Substitutions in a minibinder against a Campylobacter DUF6985 protein

The starting design is a helical minibinder of 84 residues that lays its third helix across strands and neighboring loops of its target, a DUF6985 domain-containing protein from Campylobacter.

Target sequence: MLKTINDSVFGEISYKHSWFKEDEVVFFGKLQKVKIKIKAFKGEEILQSQRDNYKIFKWFIQQNLSEIYKNLQEYCEKFYETNEKIEQILELTSIYFARDGSWGMLFESKYDVENGLAILFNNDSMIVNSQDVLL

Starting design: MSIREELEQTRKELKEAAKKTKDPGEKKALRLAEKAVSVVIESFGQEVDVKVEERRERSINRAKKEKDNPLIAKAASVVKKALD

Along helix 3, the binder's Val50 rests on target Tyr96, and its Glu53, Glu54 and Glu57 all pair with target Lys37. Farther along the charges reverse, with binder Arg58 and Lys65 facing an acidic region around target Glu91, Glu108 and Glu114. The loop leading into the helix lies against target His17 and Phe41, and helices 2 and 4 add contacts at the edges.

All structures and effects described here are computed predictions, and real binding may differ. Each mutant is built on the working design, meaning the best so far, and compared with it.

1. I3L/E54H changes binder Ile3, which has no steady target contact, and Glu54, which forms a salt bridge to target Lys37, hydrogen-bonds to Ser94 and lies against Leu106. The pair may render the binder less potent at binding the target than the starting design, which is retained. No reliable docking emerges. I suspect position 54, where a ring replaces a well-connected carboxylate, but the substitutions are not tested separately.

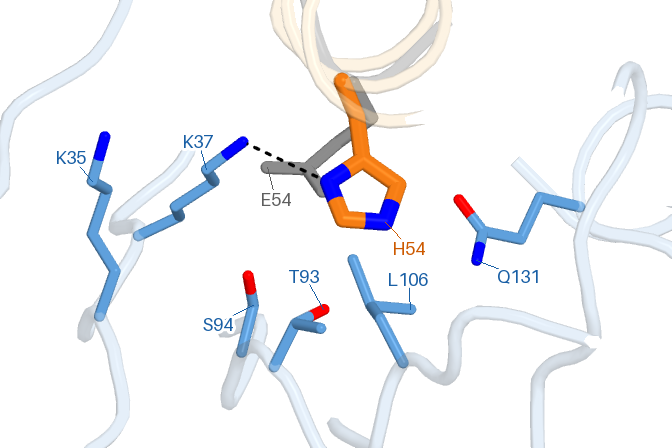
Binder E54H near target Lys37, Ser94 and Leu106, with the old side chain in gray, the new one in orange and target residues in blue. The close-ups each come from a single predicted structure, whose polar contacts are dashed; the discussion ignores those that don't recur across predictions.

2. E57D shortens a helix 3 glutamate that forms salt bridges to target Lys35 and Lys37. Basically, it pushes predicted binding upward, and it enters the working design. Asp57 only grazes target Lys37, while binder Arg58 gains a hydrogen bond to the backbone of target Val113. The links from binder Arg55 to target Glu114 and from binder Leu83 to target Lys16 go. The shorter acid may let the helix settle differently, though the contacts do not really explain the gain.

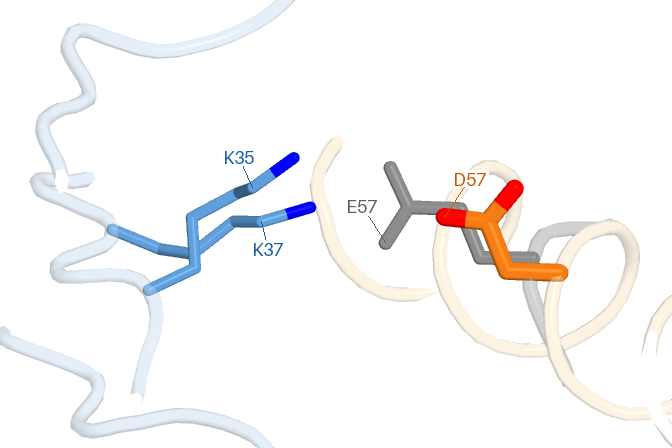
Binder E57D with target Lys35 and Lys37.

3. D49Q replaces an aspartate in the loop before helix 3 that brushes target His17, Lys39 and Phe41. As for this mutant, the binder ends up binding far worse in the prediction, with no dependable placement on the target. Such light contacts hardly account for that. An aspartate just ahead of a helix often caps it, so glutamine may forfeit a structural role along with the negative charge near target Lys39.

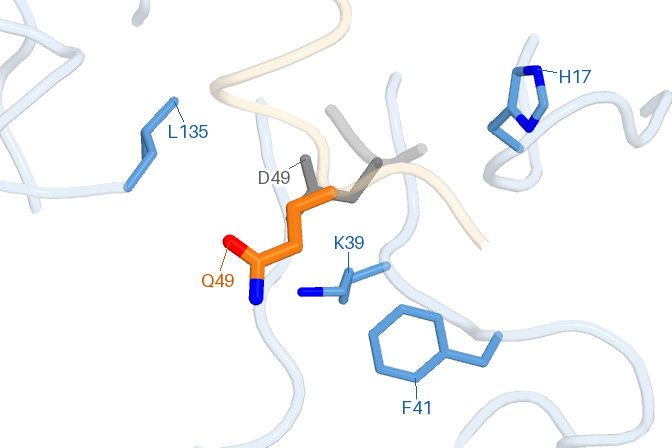
Binder D49Q beside target His17, Lys39 and Phe41.

4. N61Q adds a methylene to a helix 3 asparagine in marginal contact with target Glu108. With N61Q in place, the binder is predicted to underperform the working design by a wide margin. The modelled complex is too uncertain to read. Since the amide is preserved, the extra length or flexibility is presumably at fault, although the old contact gives little clue why.

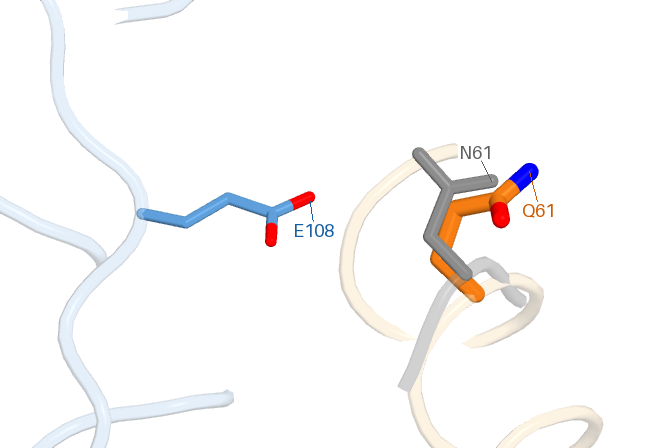
Binder N61Q and target Glu108.

5. S59K/L83G alters binder Ser59 in helix 3, which just reaches target Val113, and binder Leu83 in helix 4, which skims target Lys16 and His17. Against the target, this variant shows a large loss in computed affinity. It finds no convincing binding position. Lysine may sit poorly beside a valine, or glycine may fray the end of helix 4, and this mutant cannot distinguish the two.

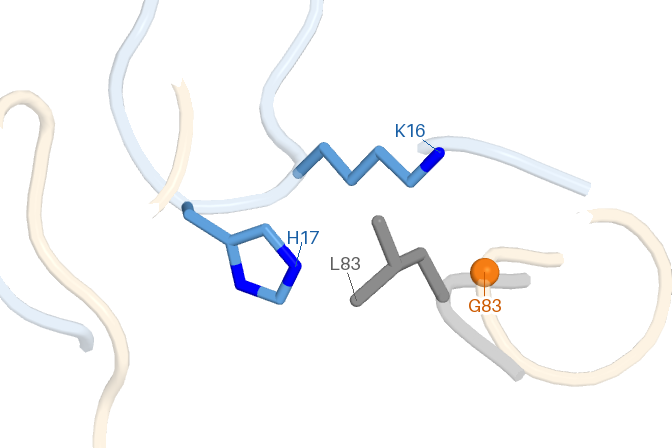
Binder L83G next to target Lys16 and His17.

6. E53N puts a short, neutral amide where a helix 3 glutamate pairs with target Lys37. My read of the prediction is that this is probably a large loss in affinity. The binder no longer docks with any certainty, which suggests that the glutamate's charge, reach or helical preference helps seat this part of the helix.

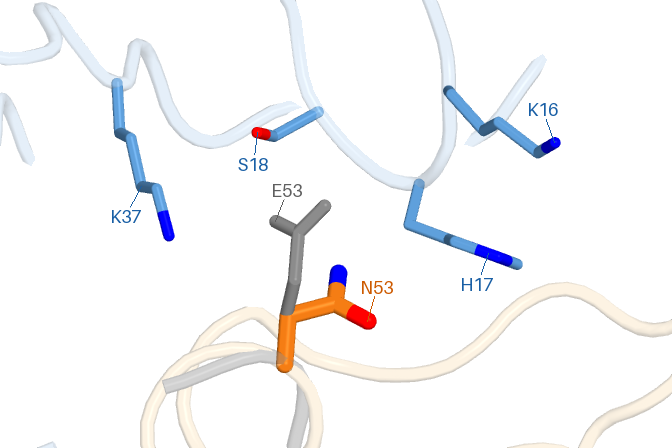
Binder E53N with target His17, Ser18 and Lys37.

7. V50F enlarges the valine at the start of helix 3 that rests on target Tyr96. The substitution may render the binder far less potent at binding the target than the working design. There is no trustworthy arrangement to inspect, but a phenyl ring plausibly needs more room than the target offers here.

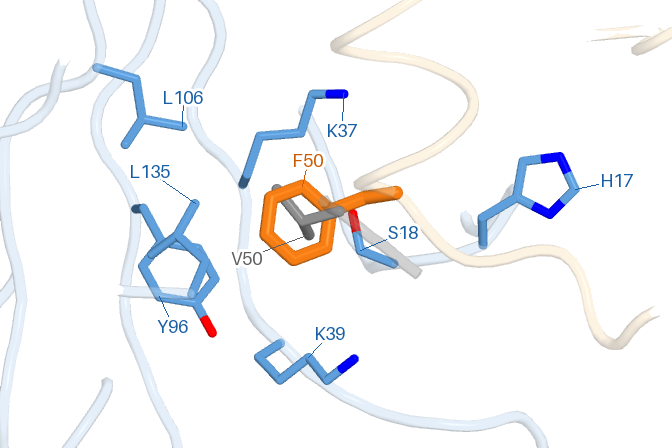
Binder V50F among target Ser18, Lys37, Lys39 and Tyr96.

8. S59L exchanges the small, polar binder serine at the edge of target Val113 for leucine. Basically, predicted binding moves sharply upward, and S59L joins E57D in the working design. Leu59 packs against target Val113 and Glu114. Binder Leu32 and Arg55 also settle onto that loop, while binder Lys35 loses its packing on target Glu114, and binder Glu47 gains a hydrogen bond to the backbone of target Lys42. The likely benefit is a nonpolar cover for target Val113, which neither serine nor a charged lysine would supply as well.

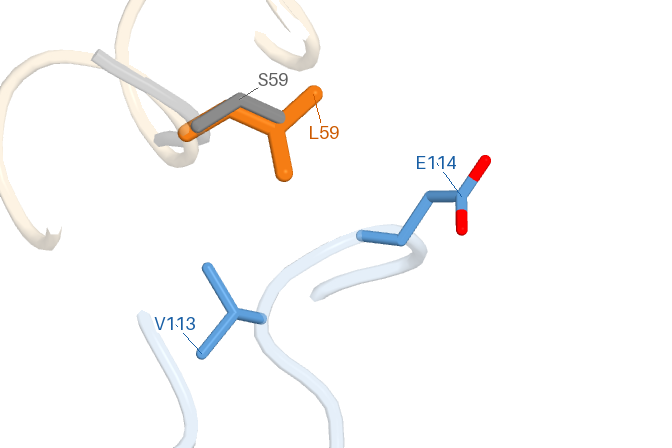
Binder S59L beside target Val113 and Glu114.

9. E54Y puts tyrosine in place of the binder glutamate that engages target Lys37, Ser94 and Leu106. As for predicted binding, the mutant ends up far worse than the working design, and its position on the target is unresolved. Tyrosine can still hydrogen-bond, but its hydroxyl sits beyond a rigid ring that probably does not fit against these strands.

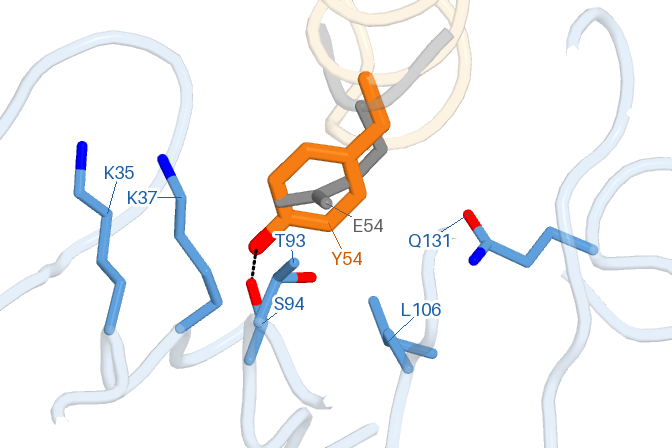
Binder E54Y with target Lys37, Ser94 and Leu106.

10. V50A trims the binder valine on target Tyr96 to a methyl group. With alanine in place, the binder is predicted to fall far short of the working design, and no clear binding mode remains. Alanine presumably leaves the tyrosine poorly covered. Taken with V50F, this suggests a site that is particular about size in both directions.

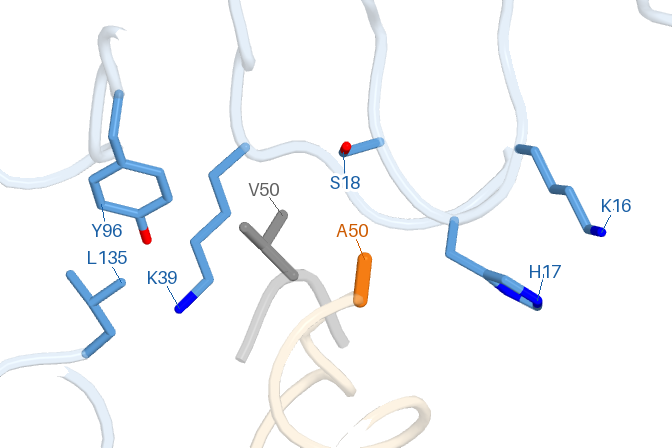
Binder V50A near target Ser18, Lys39 and Tyr96.

11. E54W brings an indole to the spot where binder Glu54 bonds to target Lys37 and Ser94 and leans on Leu106. Modelled against the target, the variant gives a large loss in affinity. No credible complex forms. Histidine, tyrosine and tryptophan have now all appeared here in poorer mutants, so I infer that rings are hard to accommodate, even with a target leucine nearby.

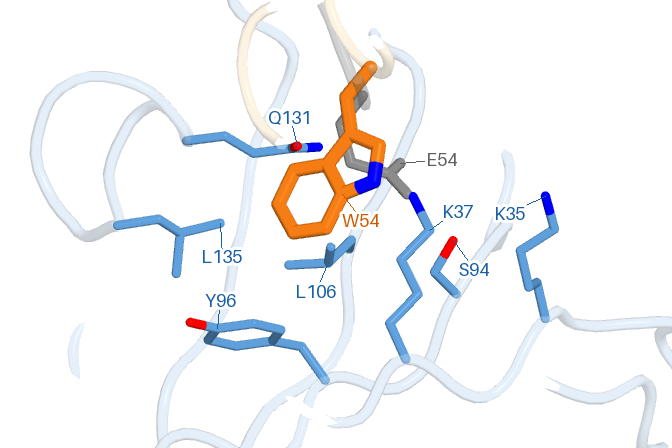
Binder E54W among target Lys37, Ser94, Tyr96 and Leu106.

12. K35N changes the binder's own Lys35, in helix 2, which forms a salt bridge to target Glu114. My read is a probable loss in predicted affinity, so the lysine stays. Asn35 still touches target Glu114 but cannot form an ion pair, and binder Arg55 stops packing on that glutamate. A long, positive side chain seems better suited to this acidic edge.

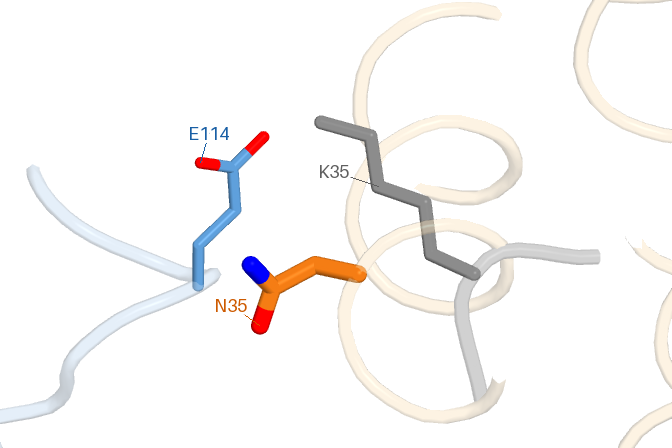
Binder K35N and target Glu114.

13. E54N tries a small amide in place of the binder carboxylate that contacts target Lys37, Ser94 and Leu106. It may leave the binder less potent at binding the target, and the working design keeps Glu54. This mutant does dock, with Asn54 hydrogen-bonding to target Lys37 and Gln131. Binder Val50 picks up target Ser18, while binder Glu47 loses its bond to the backbone of target Lys42. Asparagine appears to fit, but in this setting its hydrogen bonds may not repay the lost salt bridge.

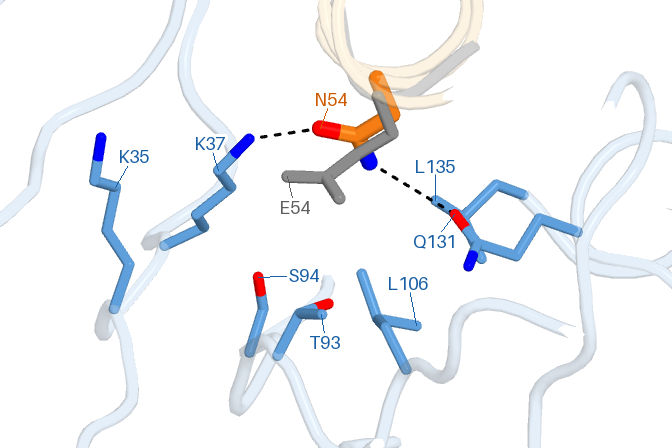
Binder E54N with target Lys37, Ser94, Leu106 and Gln131.

14. E53Y places a ring where binder Glu53 lies against target His17 and pairs with Lys37. Basically, it drives expected binding steeply downward. The binder's placement becomes unreliable. Asparagine and tyrosine differ greatly in size yet fare alike, which points to the shared loss of the flexible acidic side chain.

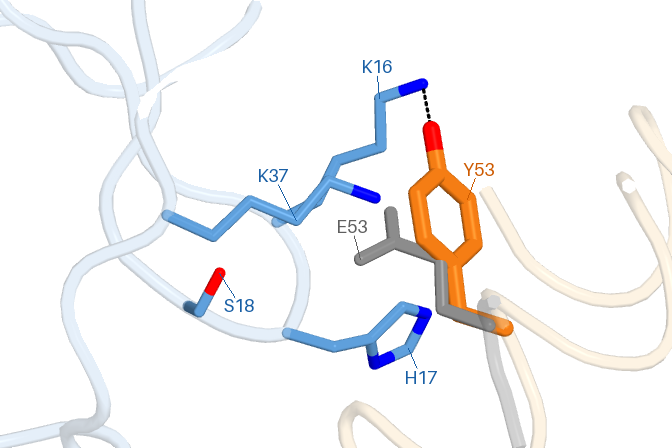
Binder E53Y near target His17, Ser18 and Lys37.

15. E47P/R55M changes binder Glu47, a loop residue that lies on target Phe41 and bonds to the Lys42 backbone, and binder Arg55 in helix 3, which packs against target Glu114 and pairs with Asp132. As for this pair, the binder ends up binding better in the prediction, and both are carried forward. Pro47 stays on target Phe41, and Met55 only skims target Glu114. Binder Lys35 moves its salt bridge from target Glu114 to Asp132, now packing on Glu114 and hydrogen-bonding to Asn115. Binder Glu53 loses its salt bridge to target Lys37, and binder Arg58 its bond to the backbone of target Asn115. Proline may stiffen the loop, and methionine may free the target aspartate for the lysine, but neither can be credited alone.

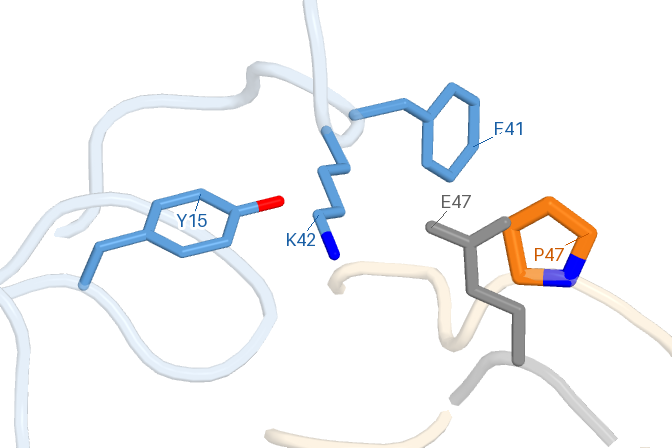
Binder E47P beside target Tyr15, Phe41 and Lys42.

16. E54N is now made in the updated working design, where binder Glu54 pairs with target Lys37 and packs against Leu106, Gln131 and Leu135. With asparagine in place, the binder is predicted to outperform the working design, and replaces it. As before, Asn54 hydrogen-bonds to target Lys37 and Gln131, and binder Val50 reaches target Ser18. Binder Arg58 also gains a salt bridge to target Glu108, while the links from binder Asp49 to target Lys39 and from binder Glu53 to the backbone of target His17 drop out. Only E47P/R55M separates this from mutant 13, so the background matters. Perhaps the glutamate, no longer bonded to target Ser94, has become cheaper to give up.

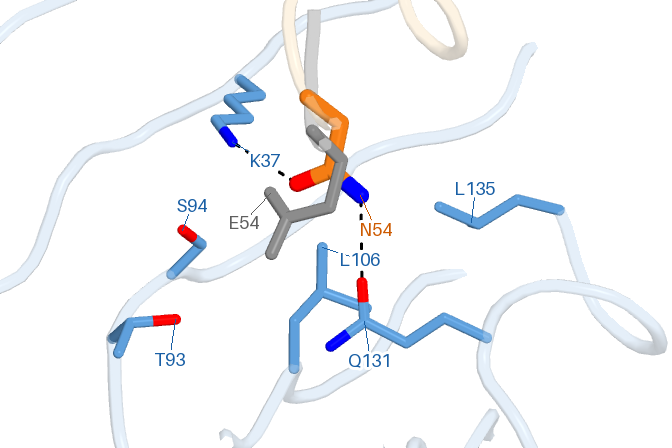
Binder E54N with target Lys37, Leu106, Gln131 and Leu135.

17. R58L replaces the helix 3 arginine that packs and pairs with target Glu108 and hydrogen-bonds to the backbone of target Val113 and Glu114. Against the target, this variant shows a large loss in predicted affinity and is set aside. Leu58 merely rests on target Asn115. Binder Arg62 and Lys65 take up salt bridges to target Glu108, but binder Val50 loses target Ser18 and Lys37, and binder Asn54 loses target Gln131. Neighboring charges apparently cannot replace a guanidinium group that also grips the loop backbone.

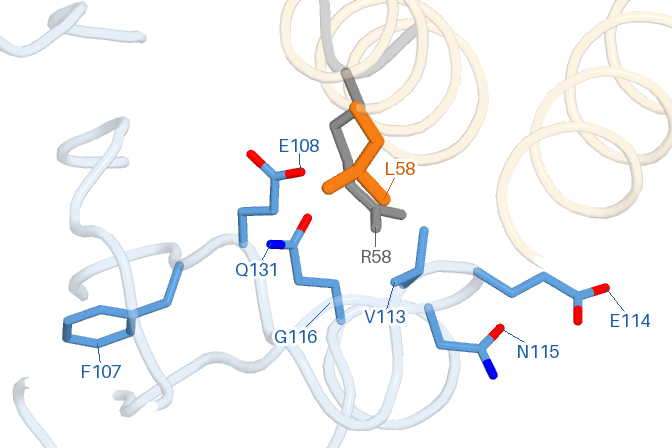
Binder R58L among target Glu108, Val113, Glu114 and Asn115.

The best design of the series is mutant 16, which carries E47P/E54N/R55M/E57D/S59L. It is predicted to bind far better than the start, and its interface is modelled with confidence.

Final design: MSIREELEQTRKELKEAAKKTKDPGEKKALRLAEKAVSVVIESFGQPVDVKVENMRDRLINRAKKEKDNPLIAKAASVVKKALD

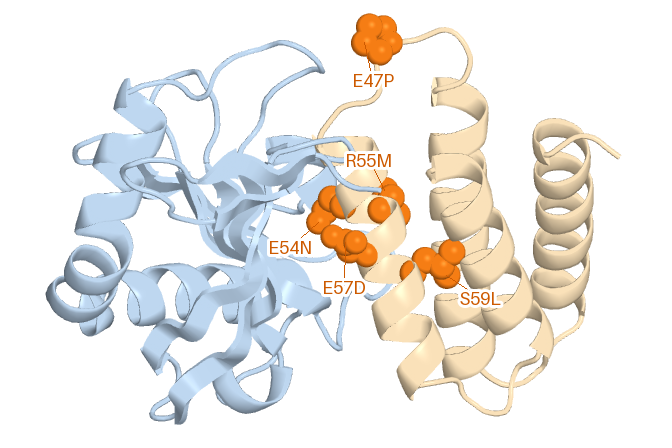
The final complex, with the target in pale blue, the binder in pale orange and the side chains that differ from the start as orange spheres.

The predictions favor an interface carried by helix 3, with acids toward the target's lysines and bases toward its acidic region. On the lysine side, they favor binder Asp57, which pairs with target Lys35 and Lys37 in the final model, along with Glu53 by target His17 and Ser18 and Asp49 just ahead of the helix. Binder position 50 does best with a valine on target Tyr96. Position 54 suits a polar side chain without a ring that can bond to target Lys37: glutamate in the earlier background, asparagine once Pro47 and Met55 are present.

On the acidic side, the predictions favor binder Arg58 to tie target Glu108 to the nearby loop backbone, binder Leu59 for nonpolar bulk near target Val113, and binder Lys35 within reach of target Glu114 or Asp132. They disfavor rings at binder positions 50, 53 and 54, alanine at 50, leucine at 58, and neutral amides in place of the charges at 35, 49 and 53. They also argue against lengthening binder Asn61, which, like Asp49, is sensitive despite only light contact with the target when tested.